Mutating a nanobody against the ribosomal silencing factor RsfS

The target is bacterial RsfS: MMELDRIVELIIEKKGFDIVIIELKGITSIADYFILASGWTTEHLIAIAENIEKEFEPFREDGRGSKWLSLDYVDIIVHLFTKEAREFYDLEGFWIKAPQKKILLEV

The starting nanobody, numbered sequentially along its chain, is: QVQLQESGGGSVQAGGSLRLSCVASGSDFRAYTYDWYRQAPGKQRELVAGIAYNGRTRYGDFVKGRFTISRDNAKNTVYLQMDSLKPEDTAVYYCAALDIRSLMRRDYYWGHGTQVTVSS

A model of the two together, with the target as the first chain:
Amino acid sequence: MMELDRIVELIIEKKGFDIVIIELKGITSIADYFILASGWTTEHLIAIAENIEKEFEPFREDGRGSKWLSLDYVDIIVHLFTKEAREFYDLEGFWIKAPQKKILLEV
Amino acid sequence: QVQLQESGGGSVQAGGSLRLSCVASGSDFRAYTYDWYRQAPGKQRELVAGIAYNGRTRYGDFVKGRFTISRDNAKNTVYLQMDSLKPEDTAVYYCAALDIRSLMRRDYYWGHGTQVTVSS
């Protein structure tokens, strides 16, 4: 999906890390995909979100200024976390039975 | 839709203890993350403690080991054990629930709160 790839690129441009795509199509009606990424601070999450928003206007944004920021693109939901919030909510663990792809940035 | 009922608030002397309870109904209790928030008059609502669907916990910095959050999935209940209470802990304490299965958009469900008063 070209939108998935482009959103991931925009996250990487602003140094988002630990990027995971969860495929939910056929598992739940919430969305077809989640894109999870981490940042170091709440300000870093905002910078990542704003870079995505330059190209893709979300239907809804939640949690601006908090440790969990979400961008809703209807079929795709982007979840941006600080490391602490990422571990606490553990969406990867909750959706462990769904296909998950970790985006490898180097090596 | 989840409905939340807090209990266990009251008045206590500084250094004392209280245990708050939050009973959830009308939902799949195990699929929710639960938080306790508090709000003193004229202050913003602040996170006290949270417990995730898998039992992982978090605490506000001011807690400093004095409070313990737990959940009992069999009783659909979340607890907040508050020890070494200080007058600064005086506030209305709210239970909040977030369904990790849905859109995860901070659509918190809130209880009506329980008053905690700590006198010096």

All structures and binding effects described here are predicted by computer, and none has been measured.

Binder T57, in CDR2, only grazes target F88. Does T57→S confer improved recognition of the target?

Result: No, predicted recognition is about the same, and the starting design remains the current lead. Serine grazes F88 too, so threonine's extra methyl group probably contributes little.

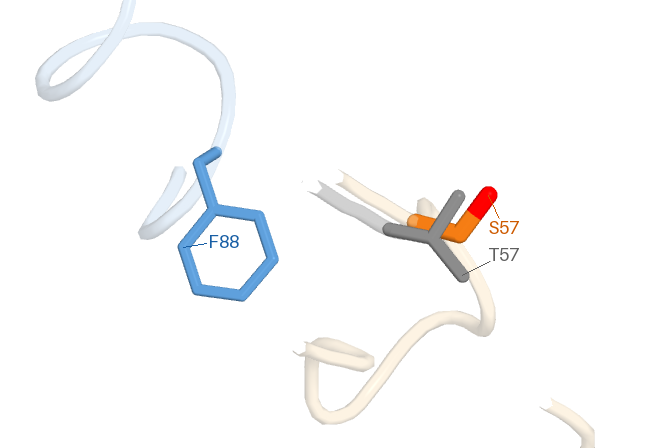
T57→S beside target F88, with the old side chain gray, the new one orange and target residues blue. Throughout, dashed lines are the polar contacts of just the one model drawn; some don't hold up in repeat predictions, and the text doesn't count them.

Binder T33, in CDR1, rests against target F88 and Y89, while G50, in CDR2, just brushes F88. Is binding enhanced by the T33→F + G50→L variant?

Result: No, predicted binding is greatly diminished. Both new side chains meet target F88, but hydrogen bonds from binder N54 to target D90 and binder R58 to target Y89 disappear. The added bulk may crowd this patch, though neither mutation can be blamed individually.

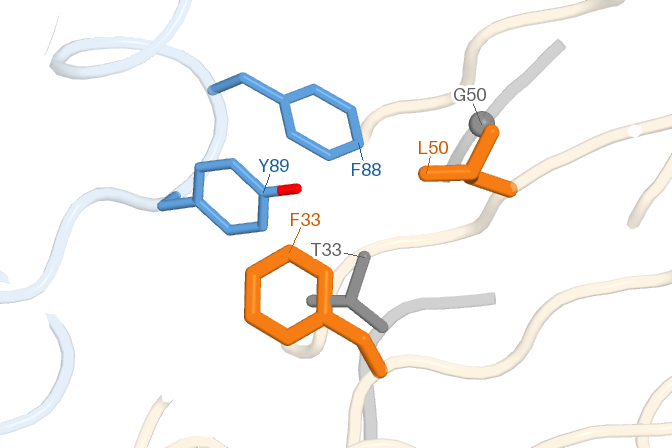
T33→F + G50→L with target F88 and Y89.

Binder I100, in CDR3, lies against target Y89, L91 and F94. Is I100→M harmful or helpful to the complex?

Result: Helpful, the prediction says, and this variant becomes the current lead. Methionine keeps only the F94 contact, but target Y89 gains packing from binder L98 and a hydrogen bond from binder Y108. A flexible, unbranched side chain may let its neighbours settle more comfortably.

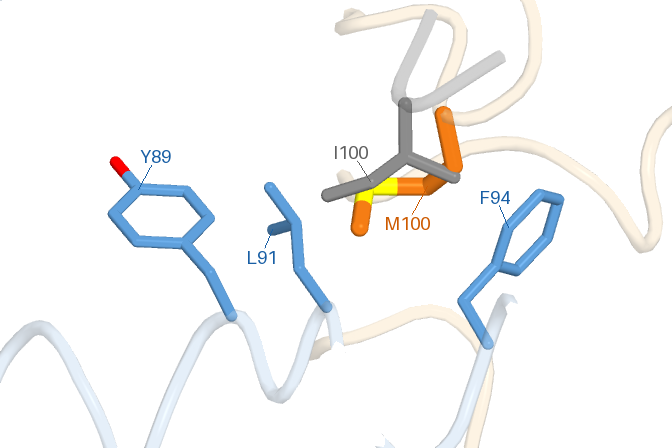
I100→M with target Y89, L91 and F94.

Binder Y53, in CDR2, packs against target D90 and F94 and hydrogen-bonds to both backbones and the D90 side chain. Binder R105, in CDR3, touches the like-charged target R60. Does Y53→Q + R105→K improve recognition?

Result: No, modelled recognition worsens sharply. Q53 touches F94 and bonds to the backbone of target Y89, but releases D90, while the K105 backbone bonds to R60. Losing tyrosine's contacts is a plausible cause, though the mutations are not separated.

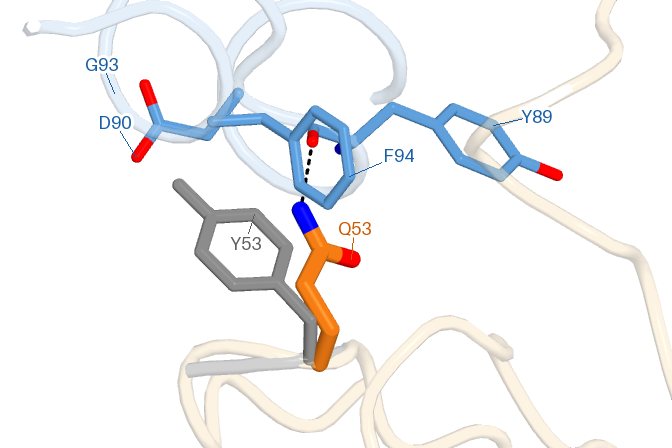
Y53→Q with target Y89, D90, G93 and F94.

Binder G50 hardly reaches target F88, and L98, in CDR3, sits against target W68 and Y89. Is binding enhanced by G50→I + L98→V?

Result: No, it is predicted to be much weaker. I50 presses on F88, the shorter V98 has no steady target contact, and binder R58 loses its bond to Y89. Crowding at one position, a gap at the other, or both could be responsible.

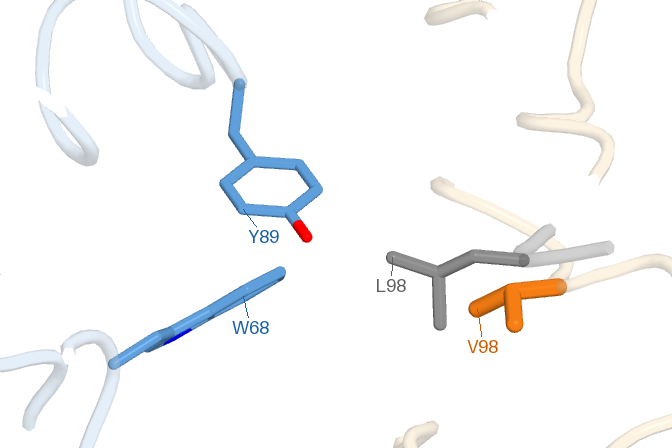
L98→V with target W68 and Y89.

Binder Y53 holds target D90 and F94, while M104, in CDR3, touches target I30. Is Y53→M + M104→F harmful or helpful?

Result: Very harmful to the modelled complex. M53 retains only packing against F94, and F104 lies against target D72 and I77 instead of I30. The cost may come from losing tyrosine's ring and hydrogen bonds, from relocating residue 104, or from both.

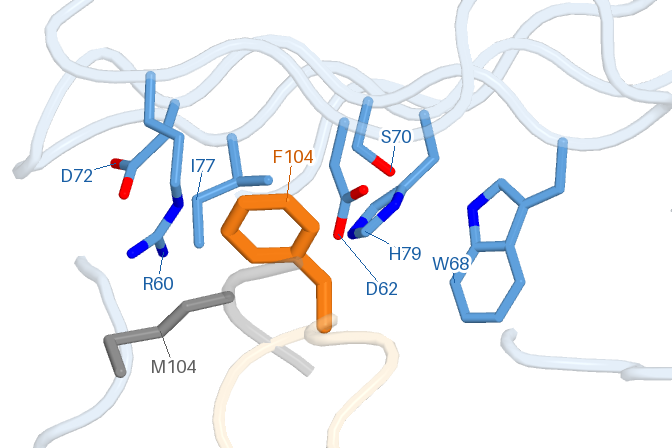
M104→F amid target residues including D72 and I77.

Binder M100 leans on target F94. Does M100→W confer improved recognition?

Result: No, computed recognition is far worse. Tryptophan still contacts only F94, and new contacts appear elsewhere, including a salt bridge from binder R105 to target D72. These changes do not explain the drop, although the large, rigid ring may be hard to accommodate.

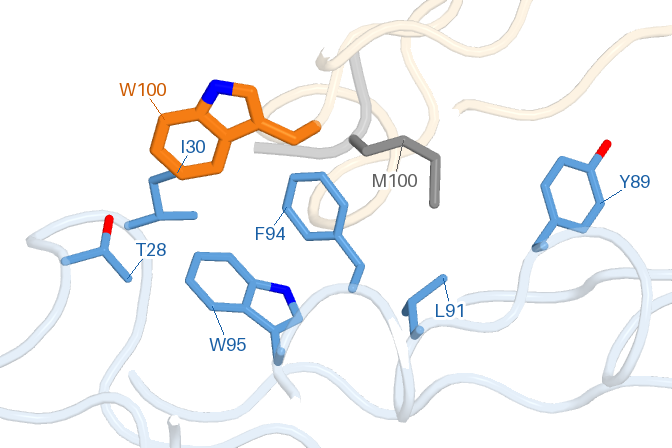
M100→W amid target residues including Y89, L91, F94 and W95.

Binder G50, with no side chain, makes only glancing contact with target F88. Is binding enhanced by G50→R?

Result: No, expected binding is diminished. Arginine reaches F88, but binder R58 and Y108 lose their hydrogen bonds to target Y89, and R58 pairs with target E84 instead. Leucine, isoleucine and now arginine alone have all accompanied a decline, suggesting little spare room at position 50.

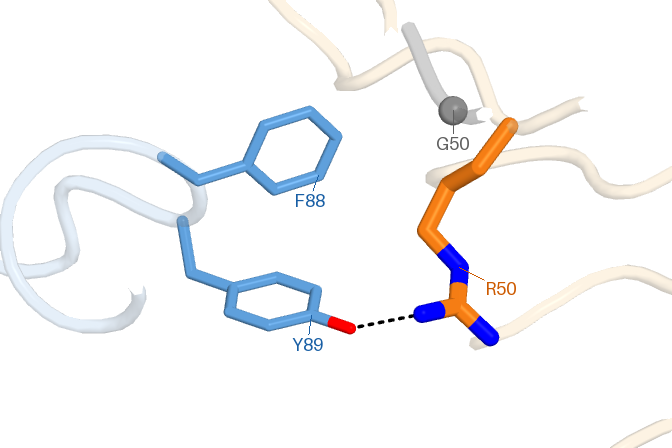
G50→R with target F88 and Y89.

Binder Y53 offers a ring and hydrogen bonds to target D90 and F94. Does Y53→D harm or help the complex?

Result: It does substantial harm in the prediction. Aspartate finds no steady contact, the binder shifts position, and binder N54 loses its bond to D90. Removing the ring while placing a negative charge near the acidic D90 is the likely reason.

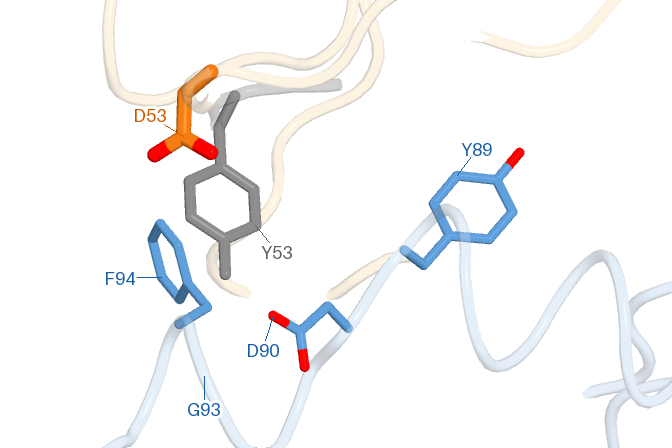
Y53→D with target Y89, D90, G93 and F94.

Binder R58, in CDR2, lies against target F88 and hydrogen-bonds to target Y89. Binder R106, in CDR3, touches target D62 and W68 and bonds to target S66. Does R58→Y + R106→Y improve recognition?

Result: No, predicted recognition is much poorer. The binder cannot be placed reliably on the target, so its new contacts and the role of each mutation remain unknown.

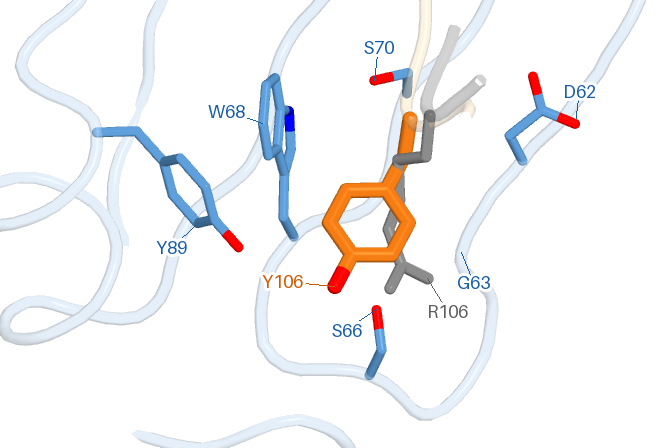
R106→Y amid target residues including D62, S66 and W68.

Binder I51, in CDR2, skims target F88, while Y53 packs and hydrogen-bonds at target D90 and F94. Is binding enhanced by I51→H + Y53→F?

Result: No, modelled binding is diminished. H51 still only skims F88. F53 lies against target D90, G93 and F94, but has no hydroxyl for hydrogen bonding. Either that loss or a poor fit of histidine within the nanobody could be responsible.

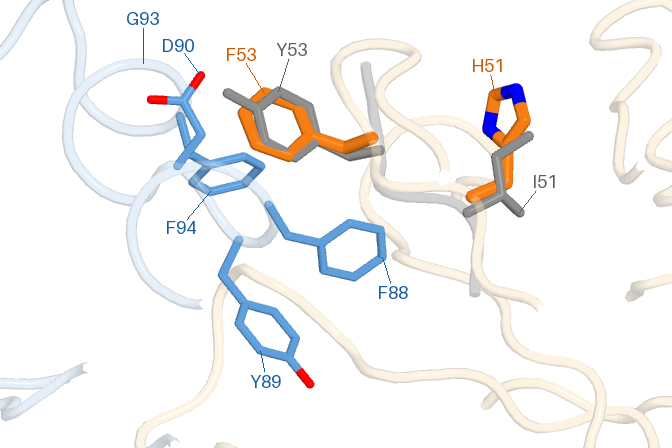
I51→H + Y53→F with target F88, Y89, D90, G93 and F94.

Binder R56, in CDR2, bonds to the backbone of target E87 and touches target F88. Binder R101, in CDR3, rests on target F94. Is R56→K + R101→F harmful or helpful?

Result: Strongly harmful, according to the prediction. K56 scarcely reaches E87 or F88, while F101 meets both F94 and target W95. The wider aromatic contact apparently cannot make up for whatever one or both arginines supply.

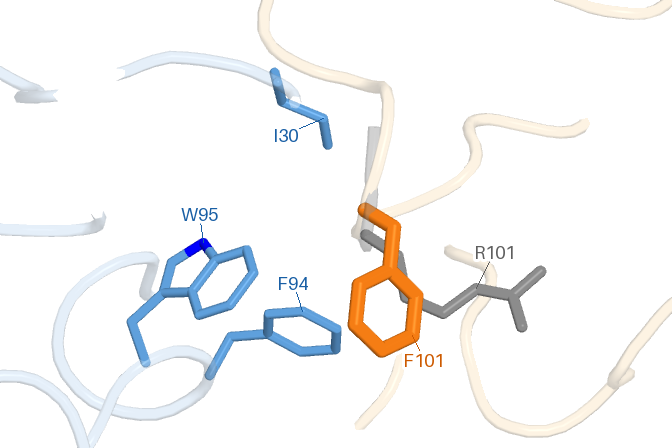
R101→F with target I30, F94 and W95.

Binder R56 contacts target E87 and F88, and R105 sits against the positively charged target R60. Does R56→S + R105→N confer improved recognition?

Result: No, predicted recognition is essentially unaffected, and the current lead stays. S56 gives up the E87 bond, N105 touches R60 without charge repulsion, and binder S102 gains contact with target I30. Gains and losses may cancel, or neither arginine may matter much here.

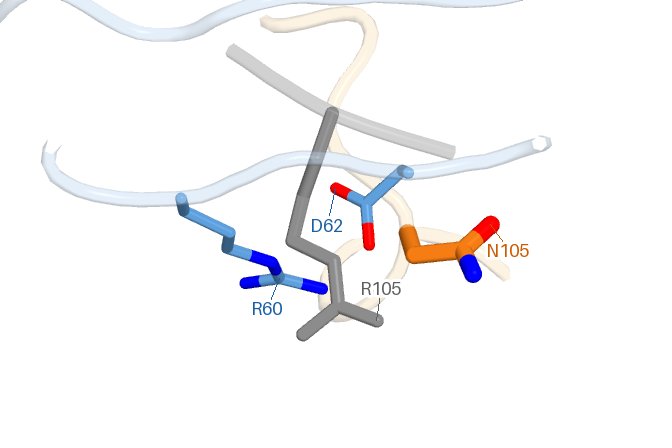
R105→N with target R60 and D62, the old binder overlaid on the new pose.

Binder Y53 packs and hydrogen-bonds at target D90 and F94, while L103, in CDR3, touches target W68 and L91. Is binding enhanced by Y53→F + L103→F?

Result: Yes, predicted binding is enhanced, and both mutations join I100→M in the current lead. F103 nestles among target W68, H79, F81, Y89 and L91, F53 covers target D90, G93 and F94, and binder R105 gains a bond to the W68 backbone. Better filling of an aromatic pocket is a likely reason, although neither mutation is tested alone. Tyrosine's hydroxyl appears dispensable in this setting.

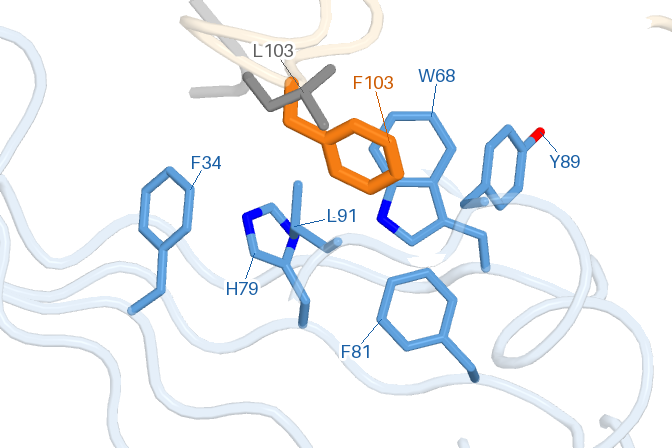
L103→F with target F34, W68, H79, F81, Y89 and L91.

Binder F103 now contacts target W68, H79, F81, Y89 and L91. Is F103→I harmful or helpful?

Result: Harmful to the computed complex. Isoleucine keeps W68 and L91 and picks up target F34, but loses H79, F81 and Y89. A smaller, branched side chain probably cannot span the pocket as the flat ring does.

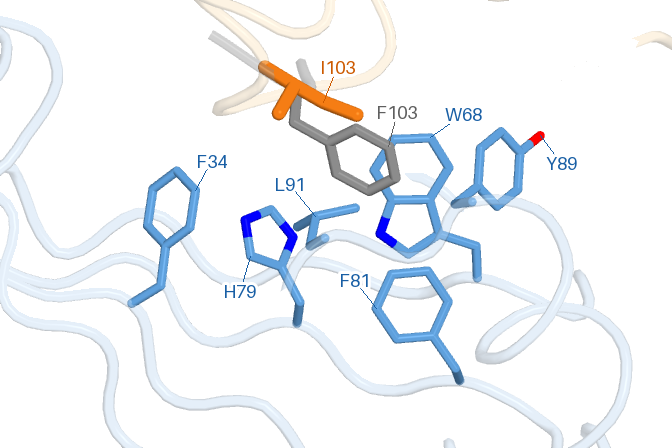
F103→I with target F34, W68, H79, F81, Y89 and L91.

Binder F103 occupies that same pocket, lined by target W68, H79 and their neighbours. Does F103→W improve recognition?

Result: No, recognition is predicted to worsen. Tryptophan contacts target I30 and F34 instead, and binder R105 loses its bond to the W68 backbone. The double ring seems too large to sit where phenylalanine does.

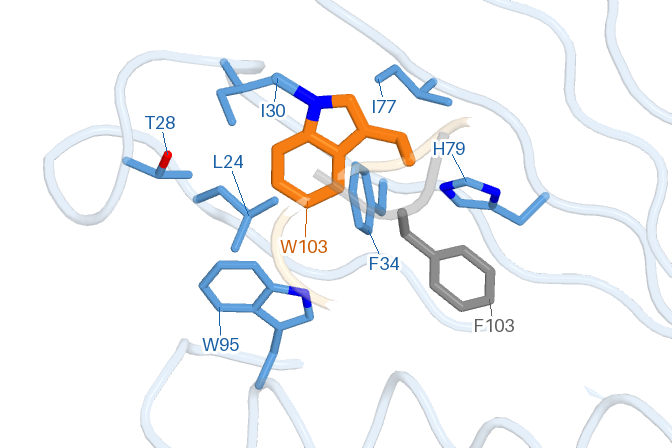
F103→W amid target residues including I30, F34 and H79.

In the current lead, binder R106 forms a salt bridge with target D72 and lies near the like-charged target R60. Is binding enhanced by R106→H?

Result: No, computed binding is diminished. Histidine touches target D62, G63 and W68 and bonds to the W68 backbone, while binder R105 loses its packing against D62 and G63. The new contacts probably fail to repay the lost salt bridge and the displaced neighbour.

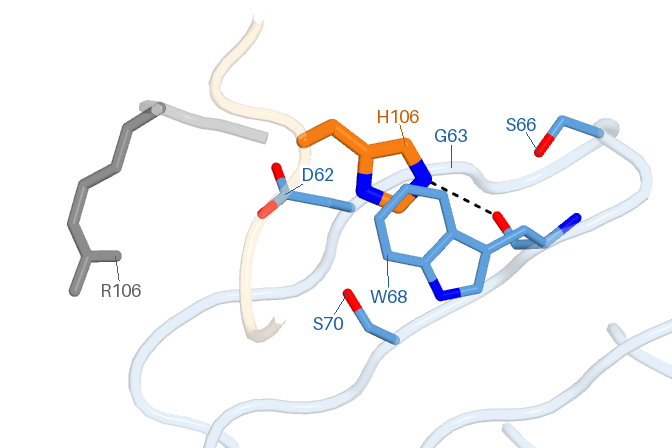
R106→H near target D62, G63 and W68, the old binder overlaid on the new pose.

Binder R101 lies along target F94. Is R101→L harmful or helpful?

Result: Harmful in the prediction. Leucine keeps F94 and adds target W95, so the contacts do not explain the decline.

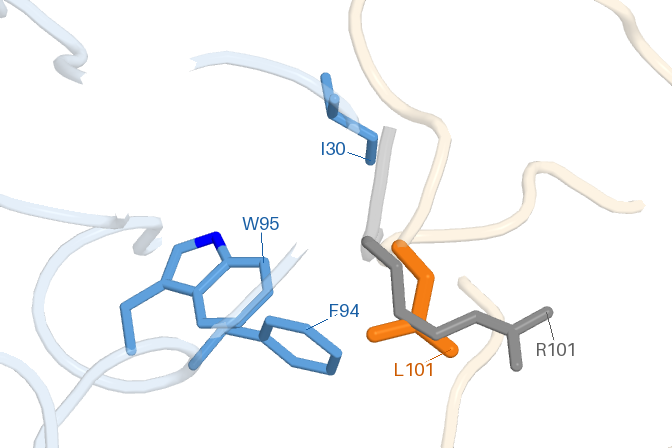
R101→L with target I30, F94 and W95.

The best design carries Y53→F + I100→M + L103→F and is predicted to bind far better than the start, with a confidently modelled interface: QVQLQESGGGSVQAGGSLRLSCVASGSDFRAYTYDWYRQAPGKQRELVAGIAFNGRTRYGDFVKGRFTISRDNAKNTVYLQMDSLKPEDTAVYYCAALDMRSFMRRDYYWGHGTQVTVSS

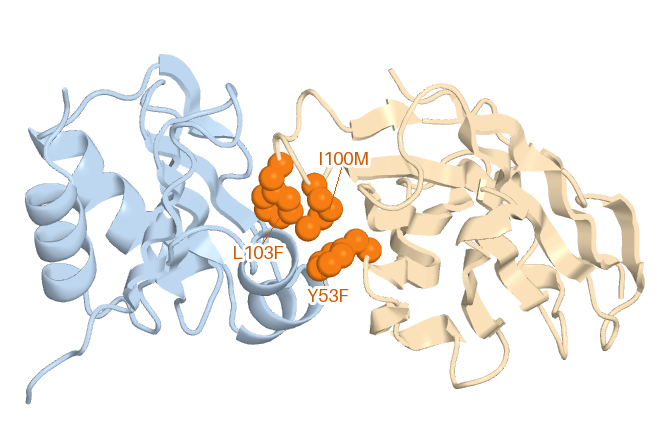
The final complex, with the target pale blue, the binder pale orange and the mutated side chains as orange spheres.

Against RsfS, the predictions favor hydrophobic side chains sized to fit an aromatic surface. Binder position 103 does best with phenylalanine, rather than isoleucine or tryptophan, among target W68, H79, F81, Y89 and L91. Position 53 favors an aromatic ring over target D90 and F94, with binder N54 bonding to D90. Position 100 prefers flexible methionine to isoleucine or tryptophan beside F94. Binder T33, L98 and R58 complete the packing around target F88, Y89 and W68, though none was changed alone.

The predictions also favor keeping binder R101 against target F94 and binder R106 paired with target D72. They argue against bulk at binder position 50, an acidic residue at 53 and hydrophobic replacements at 101, and they show that extra contacts alone need not improve a design.